The target is a stress-response A/B barrel domain-containing protein from Cytophagaceae. Its site spans a helical stretch and an adjoining strand, mixing nonpolar side chains with acidic ones.

Target sequence: MIFHSVFLQFKSNVSLEQQDHFFSEAKKLAQIPGVQSFQCLQEISPKNPFEFGLIMQFETNTLYQAYTNHPDHIHFVENIWIPSVANFQEIDYTVI

Starting minibinder, 88 residues: MTEEDRELLEEQLEYVRNAMKQGNPQNYVFAAVFAAIALLGRRAERNGVSEEERLERVARARAQLQEFAAQEPSEPEFIAKVREIAAQ

The two are predicted to dock like this:
């Protein structure tokens, strides 16, 4: 099981309405084959600059790689993520 | 490359530089792949490249960036590689 997480900070010019749109579009990624337990998260412990997160799981690396190359994921990155995100950190985990 | 493409590339390269300062190779490869997606996507759209070819170019770019990152390049070396791949 692969736990894929991305923590992000929006650009200063991204309004609250545009943030809502970002998460509305991000939730569509849950429809990509192999994506499990997709969630949009808001930080409640202000200990780092990344106010929000996207998390999901994949049973196999094959499913994870198919997600990264999926046209819906590429569309989201190109049209939604890149115009909106100022800074981010990606962290992938597996079970010990 | 258009002026708009150059501006987008430089913006994305700043994300890559910031990620490299954090020191996590997975994180800066992630940023570099996103830069490649942005630039390859714009050229594919302008040139009428099929979706299948666009996806193949992105997959190739990811593999190249992952392989180069495994060599533990310096920041200038990695940035130059991202520019090279994004210009393809």

All structures and binding outcomes here are computed predictions, not measurements. Each mutant is made from, and compared with, the best design so far, called the reference. Substitutions always refer to the binder.

## Mutant 1: F30T and F34N

In binder helix 2, Phe30 rests against target Val6, Phe88 and Glu90, and Phe34 against target Val77 and Trp81. The predicted consequence of F30T and F34N for complex formation is a large gain, and both are kept. Thr30 still meets target Phe88 and hydrogen-bonds to Glu90, while Asn34 touches target Val77 and Ile82. A hydroxyl plausibly suits that glutamate better than a phenyl ring, but this mutant cannot separate the substitutions.

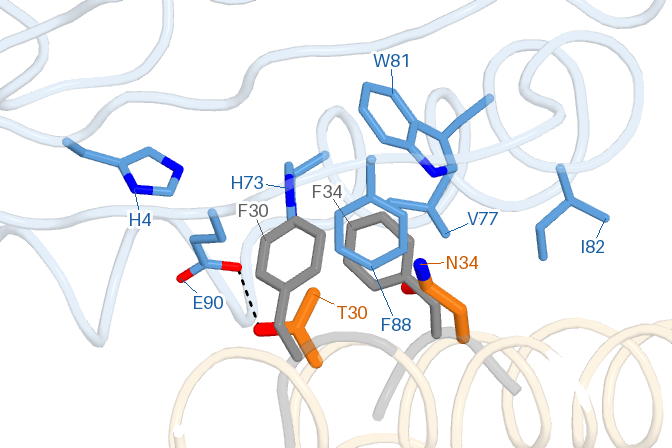
F30T and F34N near target Val77, Phe88 and Glu90, with old side chains gray, new ones orange and target residues blue. In every panel, a dashed line is a polar contact in that particular model; a bond that most other predictions lack is treated as absent in the text.

## Mutant 2: E11K and I37V

Glu11, in binder helix 1, forms a salt bridge with target Lys11; Ile37, in helix 2, covers target Val77 and Glu78. With E11K and I37V included, the binder is expected to underperform the reference by far. No reliable bound arrangement emerges. Charge repulsion, reduced nonpolar contact or both could be responsible.

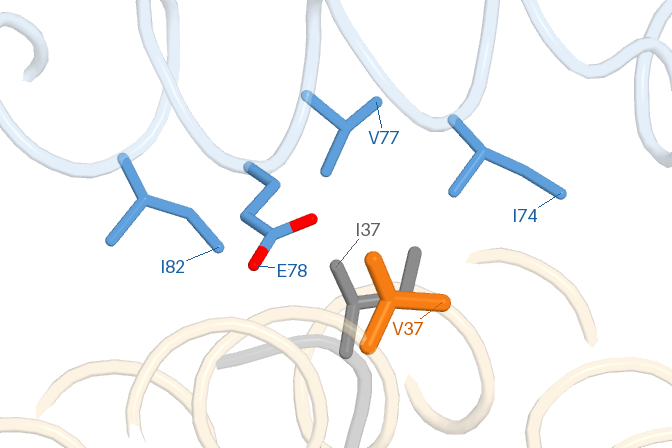
I37V near target Ile74, Val77, Glu78 and Ile82.

## Mutant 3: Y15I

Tyr15, in helix 1, hydrogen-bonds to the backbone of target Val85 and touches Ala86. The predicted affinity conferred by Y15I exceeds that of the reference, so it is carried forward. Ile15 lies against target Ala86 and Phe88, suggesting that nonpolar fit matters more here than the hydrogen bond. Binder Gln22 also gains a hydrogen bond to target Gln89.

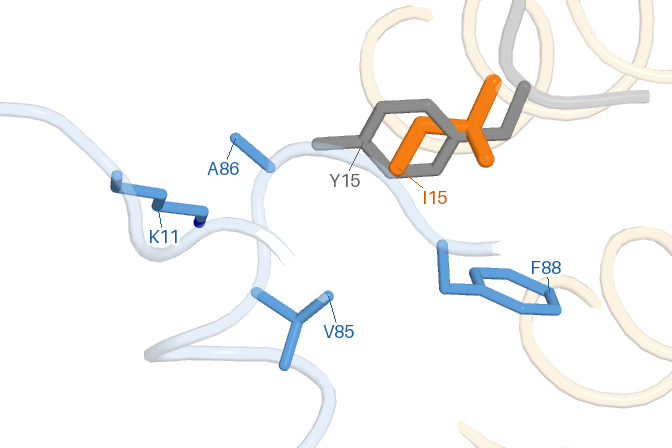
Y15I beside target Val85, Ala86 and Phe88.

## Mutant 4: A31Y

Ala31, in helix 2, sits against target Phe88. In terms of modelled binding, A31Y is a large step backward. Tyr31 hydrogen-bonds to the target backbone at Phe88 and Glu90, but binder Gln26 loses its hydrogen bonds to target Glu90 and Asp92. The bulky ring probably disturbs a close fit against the strand.

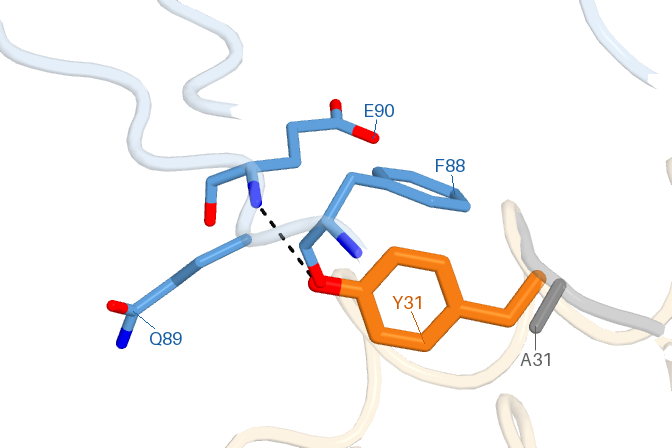
A31Y beside target Phe88, Gln89 and Glu90.

## Mutant 5: Q66Y

Gln66, in helix 3, has no lasting contact with the target. Q66Y makes essentially no difference to predicted complex formation and is not kept. Tyr66 likewise finds no partner, which probably explains the result.

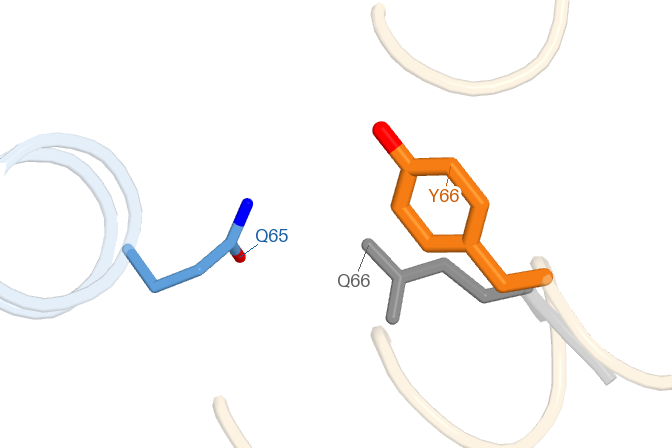
Q66Y with target Gln65.

## Mutant 6: Q22E and R62Y

Gln22, in helix 1, hydrogen-bonds to target Gln89; Arg62, in helix 3, to target Asn69 and the Thr68 backbone. As long as Q22E and R62Y are included, the binder is predicted to underperform the reference. Glu22 keeps its bond, Tyr62 merely leans on target Thr68, and binder Gln26 loses its bond to target Asp92. Losing arginine's hydrogen bonds may be the cost, although the new charge at 22 could contribute.

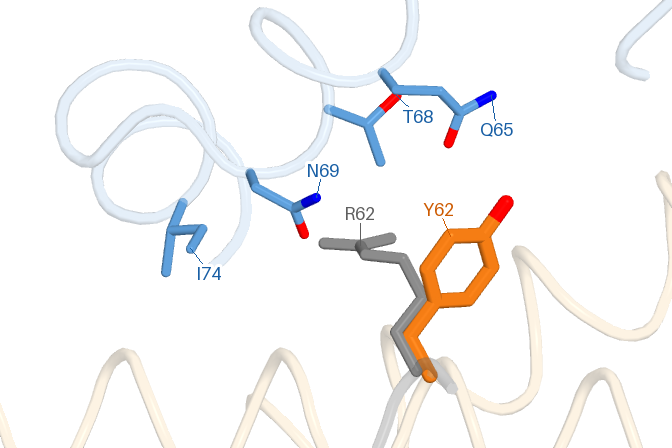
R62Y near target Thr68 and Asn69.

## Mutant 7: E11Y and Q22Y

Binder Glu11 and Gln22 make polar contacts with target Lys11 and Gln89, respectively. The computed affinity with E11Y and Q22Y roughly equals that of the reference, which stands. Each tyrosine lies against the same partner, so packing may compensate for the lost polar interactions.

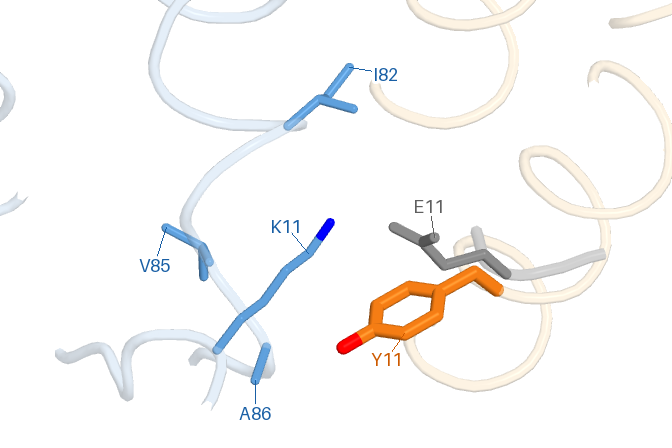
E11Y near target Lys11, Val85 and Ala86.

## Mutant 8: I37K and R54N

Binder Ile37 now touches target Ile74, Val77, Glu78 and Ile82, while Arg54, in helix 3, forms a salt bridge with that glutamate. For predicted binding, I37K with R54N is a major step backward, with no dependable placement on the target. Burying a charge among nonpolar residues and removing the salt bridge are both plausible causes.

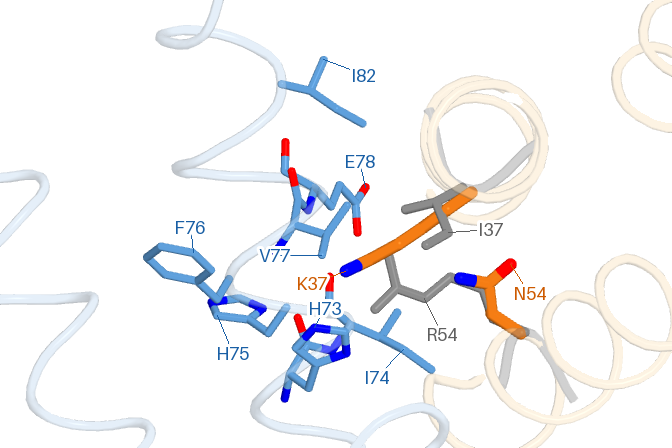
I37K and R54N laid onto the reference's pose, near target Ile74, Val77, Glu78 and Ile82.

## Mutant 9: N34F

N34F restores the original residue where binder Asn34 touches target Val77 and Ile82. The computed consequence for complex formation is no real difference, so Asn34 stays. Phe34 meets target Val77, Trp81 and Phe88. Since either residue serves, the first mutant's gain probably came mainly from F30T.

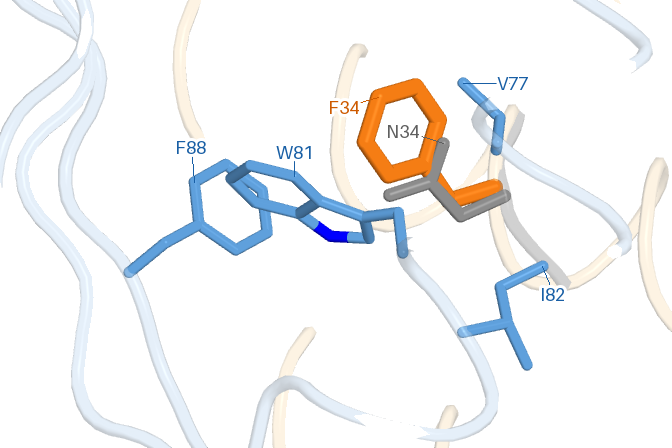
N34F among target Val77, Trp81, Ile82 and Phe88.

## Mutant 10: L55F

Leu55, in helix 3, rests on target Pro71 and Ile74. With L55F, the binder is expected to track the reference closely, and leucine stays. Phe55 keeps both contacts and reaches target His75, suggesting that leucine already supplies the useful packing.

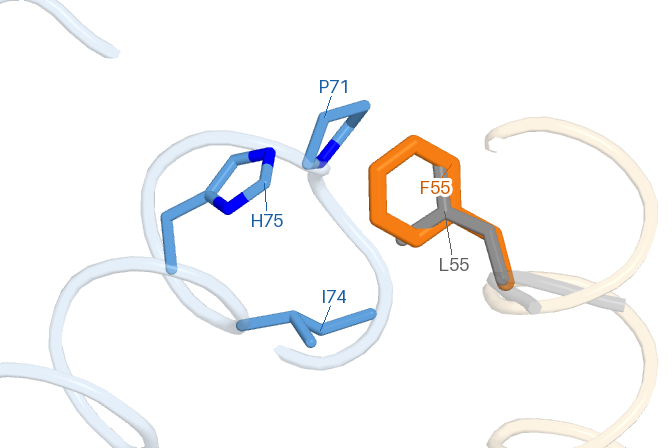
L55F beside target Pro71, Ile74 and His75.

## Mutant 11: E51L

Glu51, in helix 3, only grazes target Pro71. The modelled affinity conferred by E51L about equals that of the reference, which is retained. Leu51 makes no persistent contact, consistent with a peripheral position.

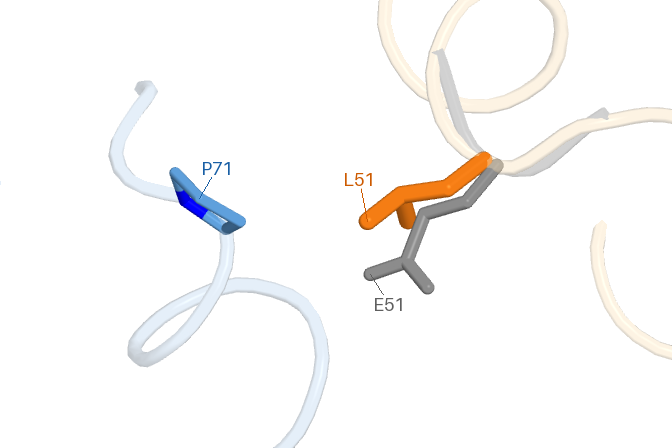
E51L near target Pro71.

## Mutant 12: R54Y

Binder Arg54 pairs with the charge of target Glu78. In terms of predicted binding, R54Y is a large improvement, giving a new reference. Tyr54 hydrogen-bonds to target Glu78 and lies against both it and Ile74, while binder Glu51 gains a hydrogen bond to target His75. Tyrosine seems to suit this mixed surface by offering both a ring and a hydroxyl.

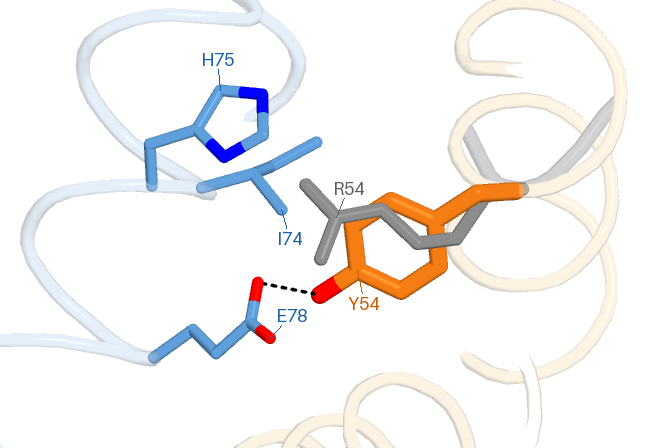
R54Y beside target Ile74, His75 and Glu78.

## Mutant 13: D5E

Asp5, in helix 1, has no stable target partner. D5E has no appreciable consequence for predicted complex formation and is dropped. Glu5 keeps the charge and also stays off the interface, so little effect is unsurprising.

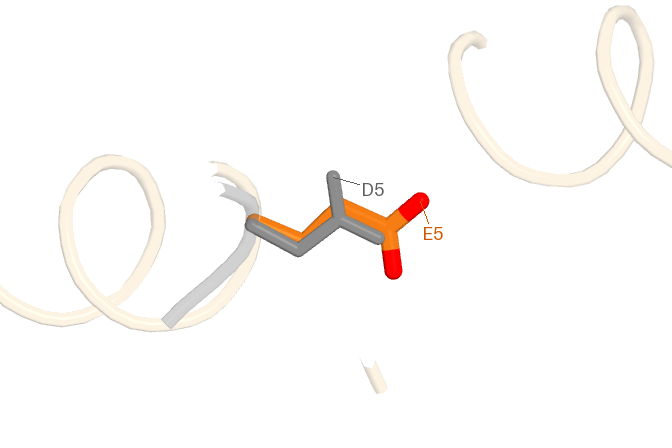
D5E, with no target residue close enough to draw.

## Mutant 14: T30K and N34Y

Binder Thr30 contacts target Phe88 and Glu90, and Asn34 contacts target Val77 and Ile82. Carrying T30K and N34Y, the binder is predicted to underperform the reference. Lys30 forms a salt bridge with target Glu90, and Tyr34 meets target Val77 and Trp81. However, binder Gln26 and Arg62 lose hydrogen bonds to target Tyr64 and Thr68, so the added bulk may shift the binder.

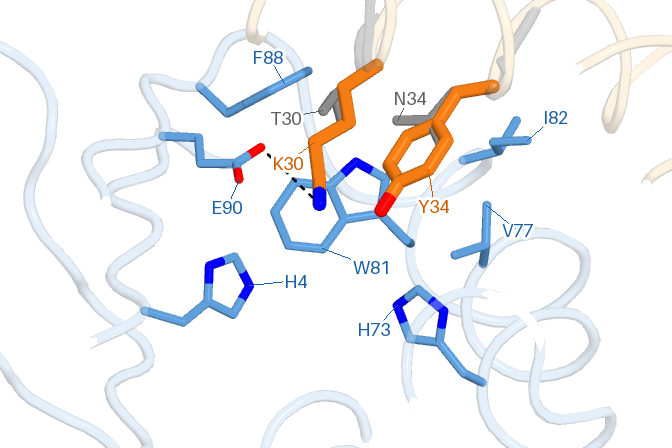
T30K and N34Y near target Val77, Trp81, Phe88 and Glu90.

## Mutant 15: A38G and E45K

In binder helix 2, Ala38 touches target Ile82, while Glu45 has no regular partner. The predicted affinity with A38G and E45K roughly matches the reference's, and neither is kept. Gly38 scarcely reaches target Ile82, while Lys45 forms a salt bridge with target Glu78. These effects may cancel, or both may be small.

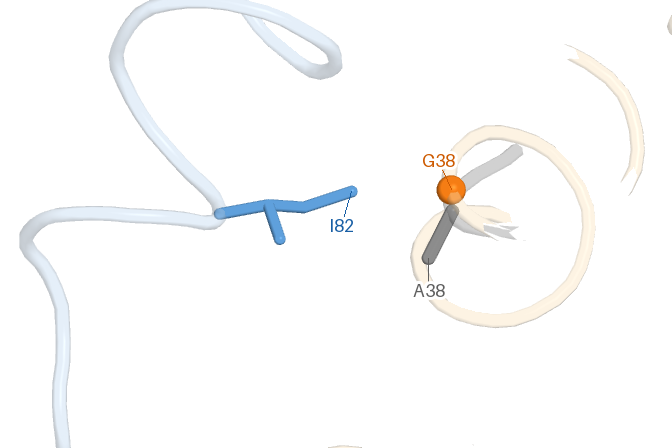
A38G beside target Ile82.

## Mutant 16: N34I and G41R

Binder Asn34 meets target Val77 and Ile82; Gly41, further along helix 2, just brushes target Glu78. In terms of computed binding, N34I with G41R is a step backward. Ile34 adds contacts with target Trp81 and Phe88, and Arg41 engages target His75 and Glu78. Yet binder Gln26 loses hydrogen bonds to target Tyr64 and Glu90, which may outweigh the additions; neither substitution can be blamed alone.

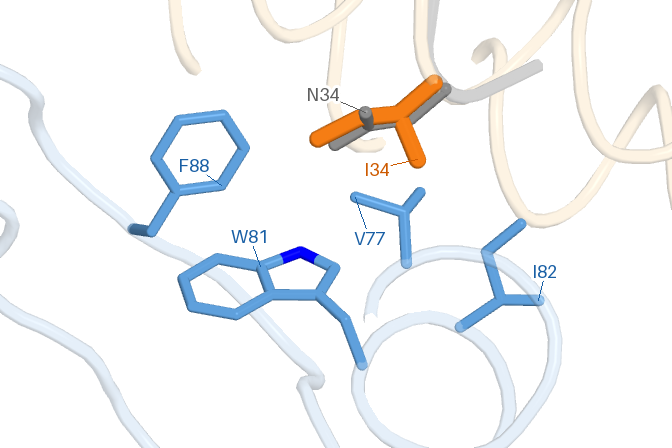
N34I among target Val77, Trp81, Ile82 and Phe88.

## What this target wants

The best design overall is mutant 12, carrying Y15I, F30T, F34N and R54Y. It is predicted to bind far better than the start.

Final sequence: MTEEDRELLEEQLEIVRNAMKQGNPQNYVTAAVNAAIALLGRRAERNGVSEEEYLERVARARAQLQEFAAQEPSEPEFIAKVREIAAQ

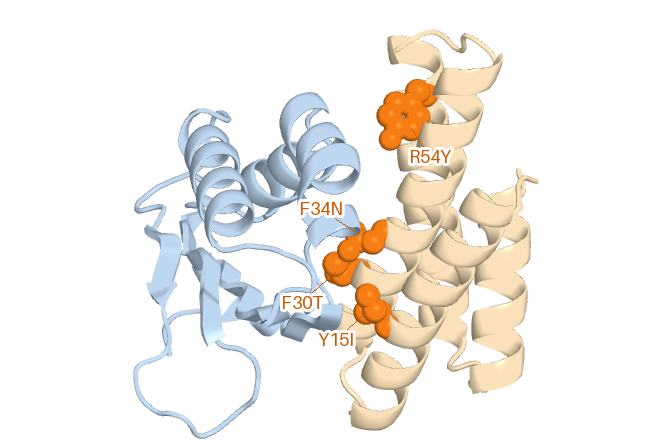
The final complex, with the target pale blue, the binder pale orange and side chains differing from the start as orange spheres.

Along the target's strand, the predictions favor a branched nonpolar residue at binder position 15, against target Ala86 and Phe88, and probably a small hydroxyl-bearing one at 30, beside target Glu90. They also favor keeping position 31 small, with binder Gln26 and Asn27 free to hydrogen-bond to the strand.

On the helical side, they favor tyrosine at 54, spanning target Ile74 and Glu78. Binder Ile37 and Arg62 seem worth preserving for nonpolar packing and hydrogen bonding, respectively, though each is changed only alongside another substitution. Position 34 accepts asparagine or phenylalanine, and 55 leucine or phenylalanine.

The predictions disfavor bulk at 31 and, less certainly, lysine at 11, 30 or 37. Extra local contacts are no guarantee of better predicted binding, especially when they come at the expense of binder Gln26's hydrogen bonds.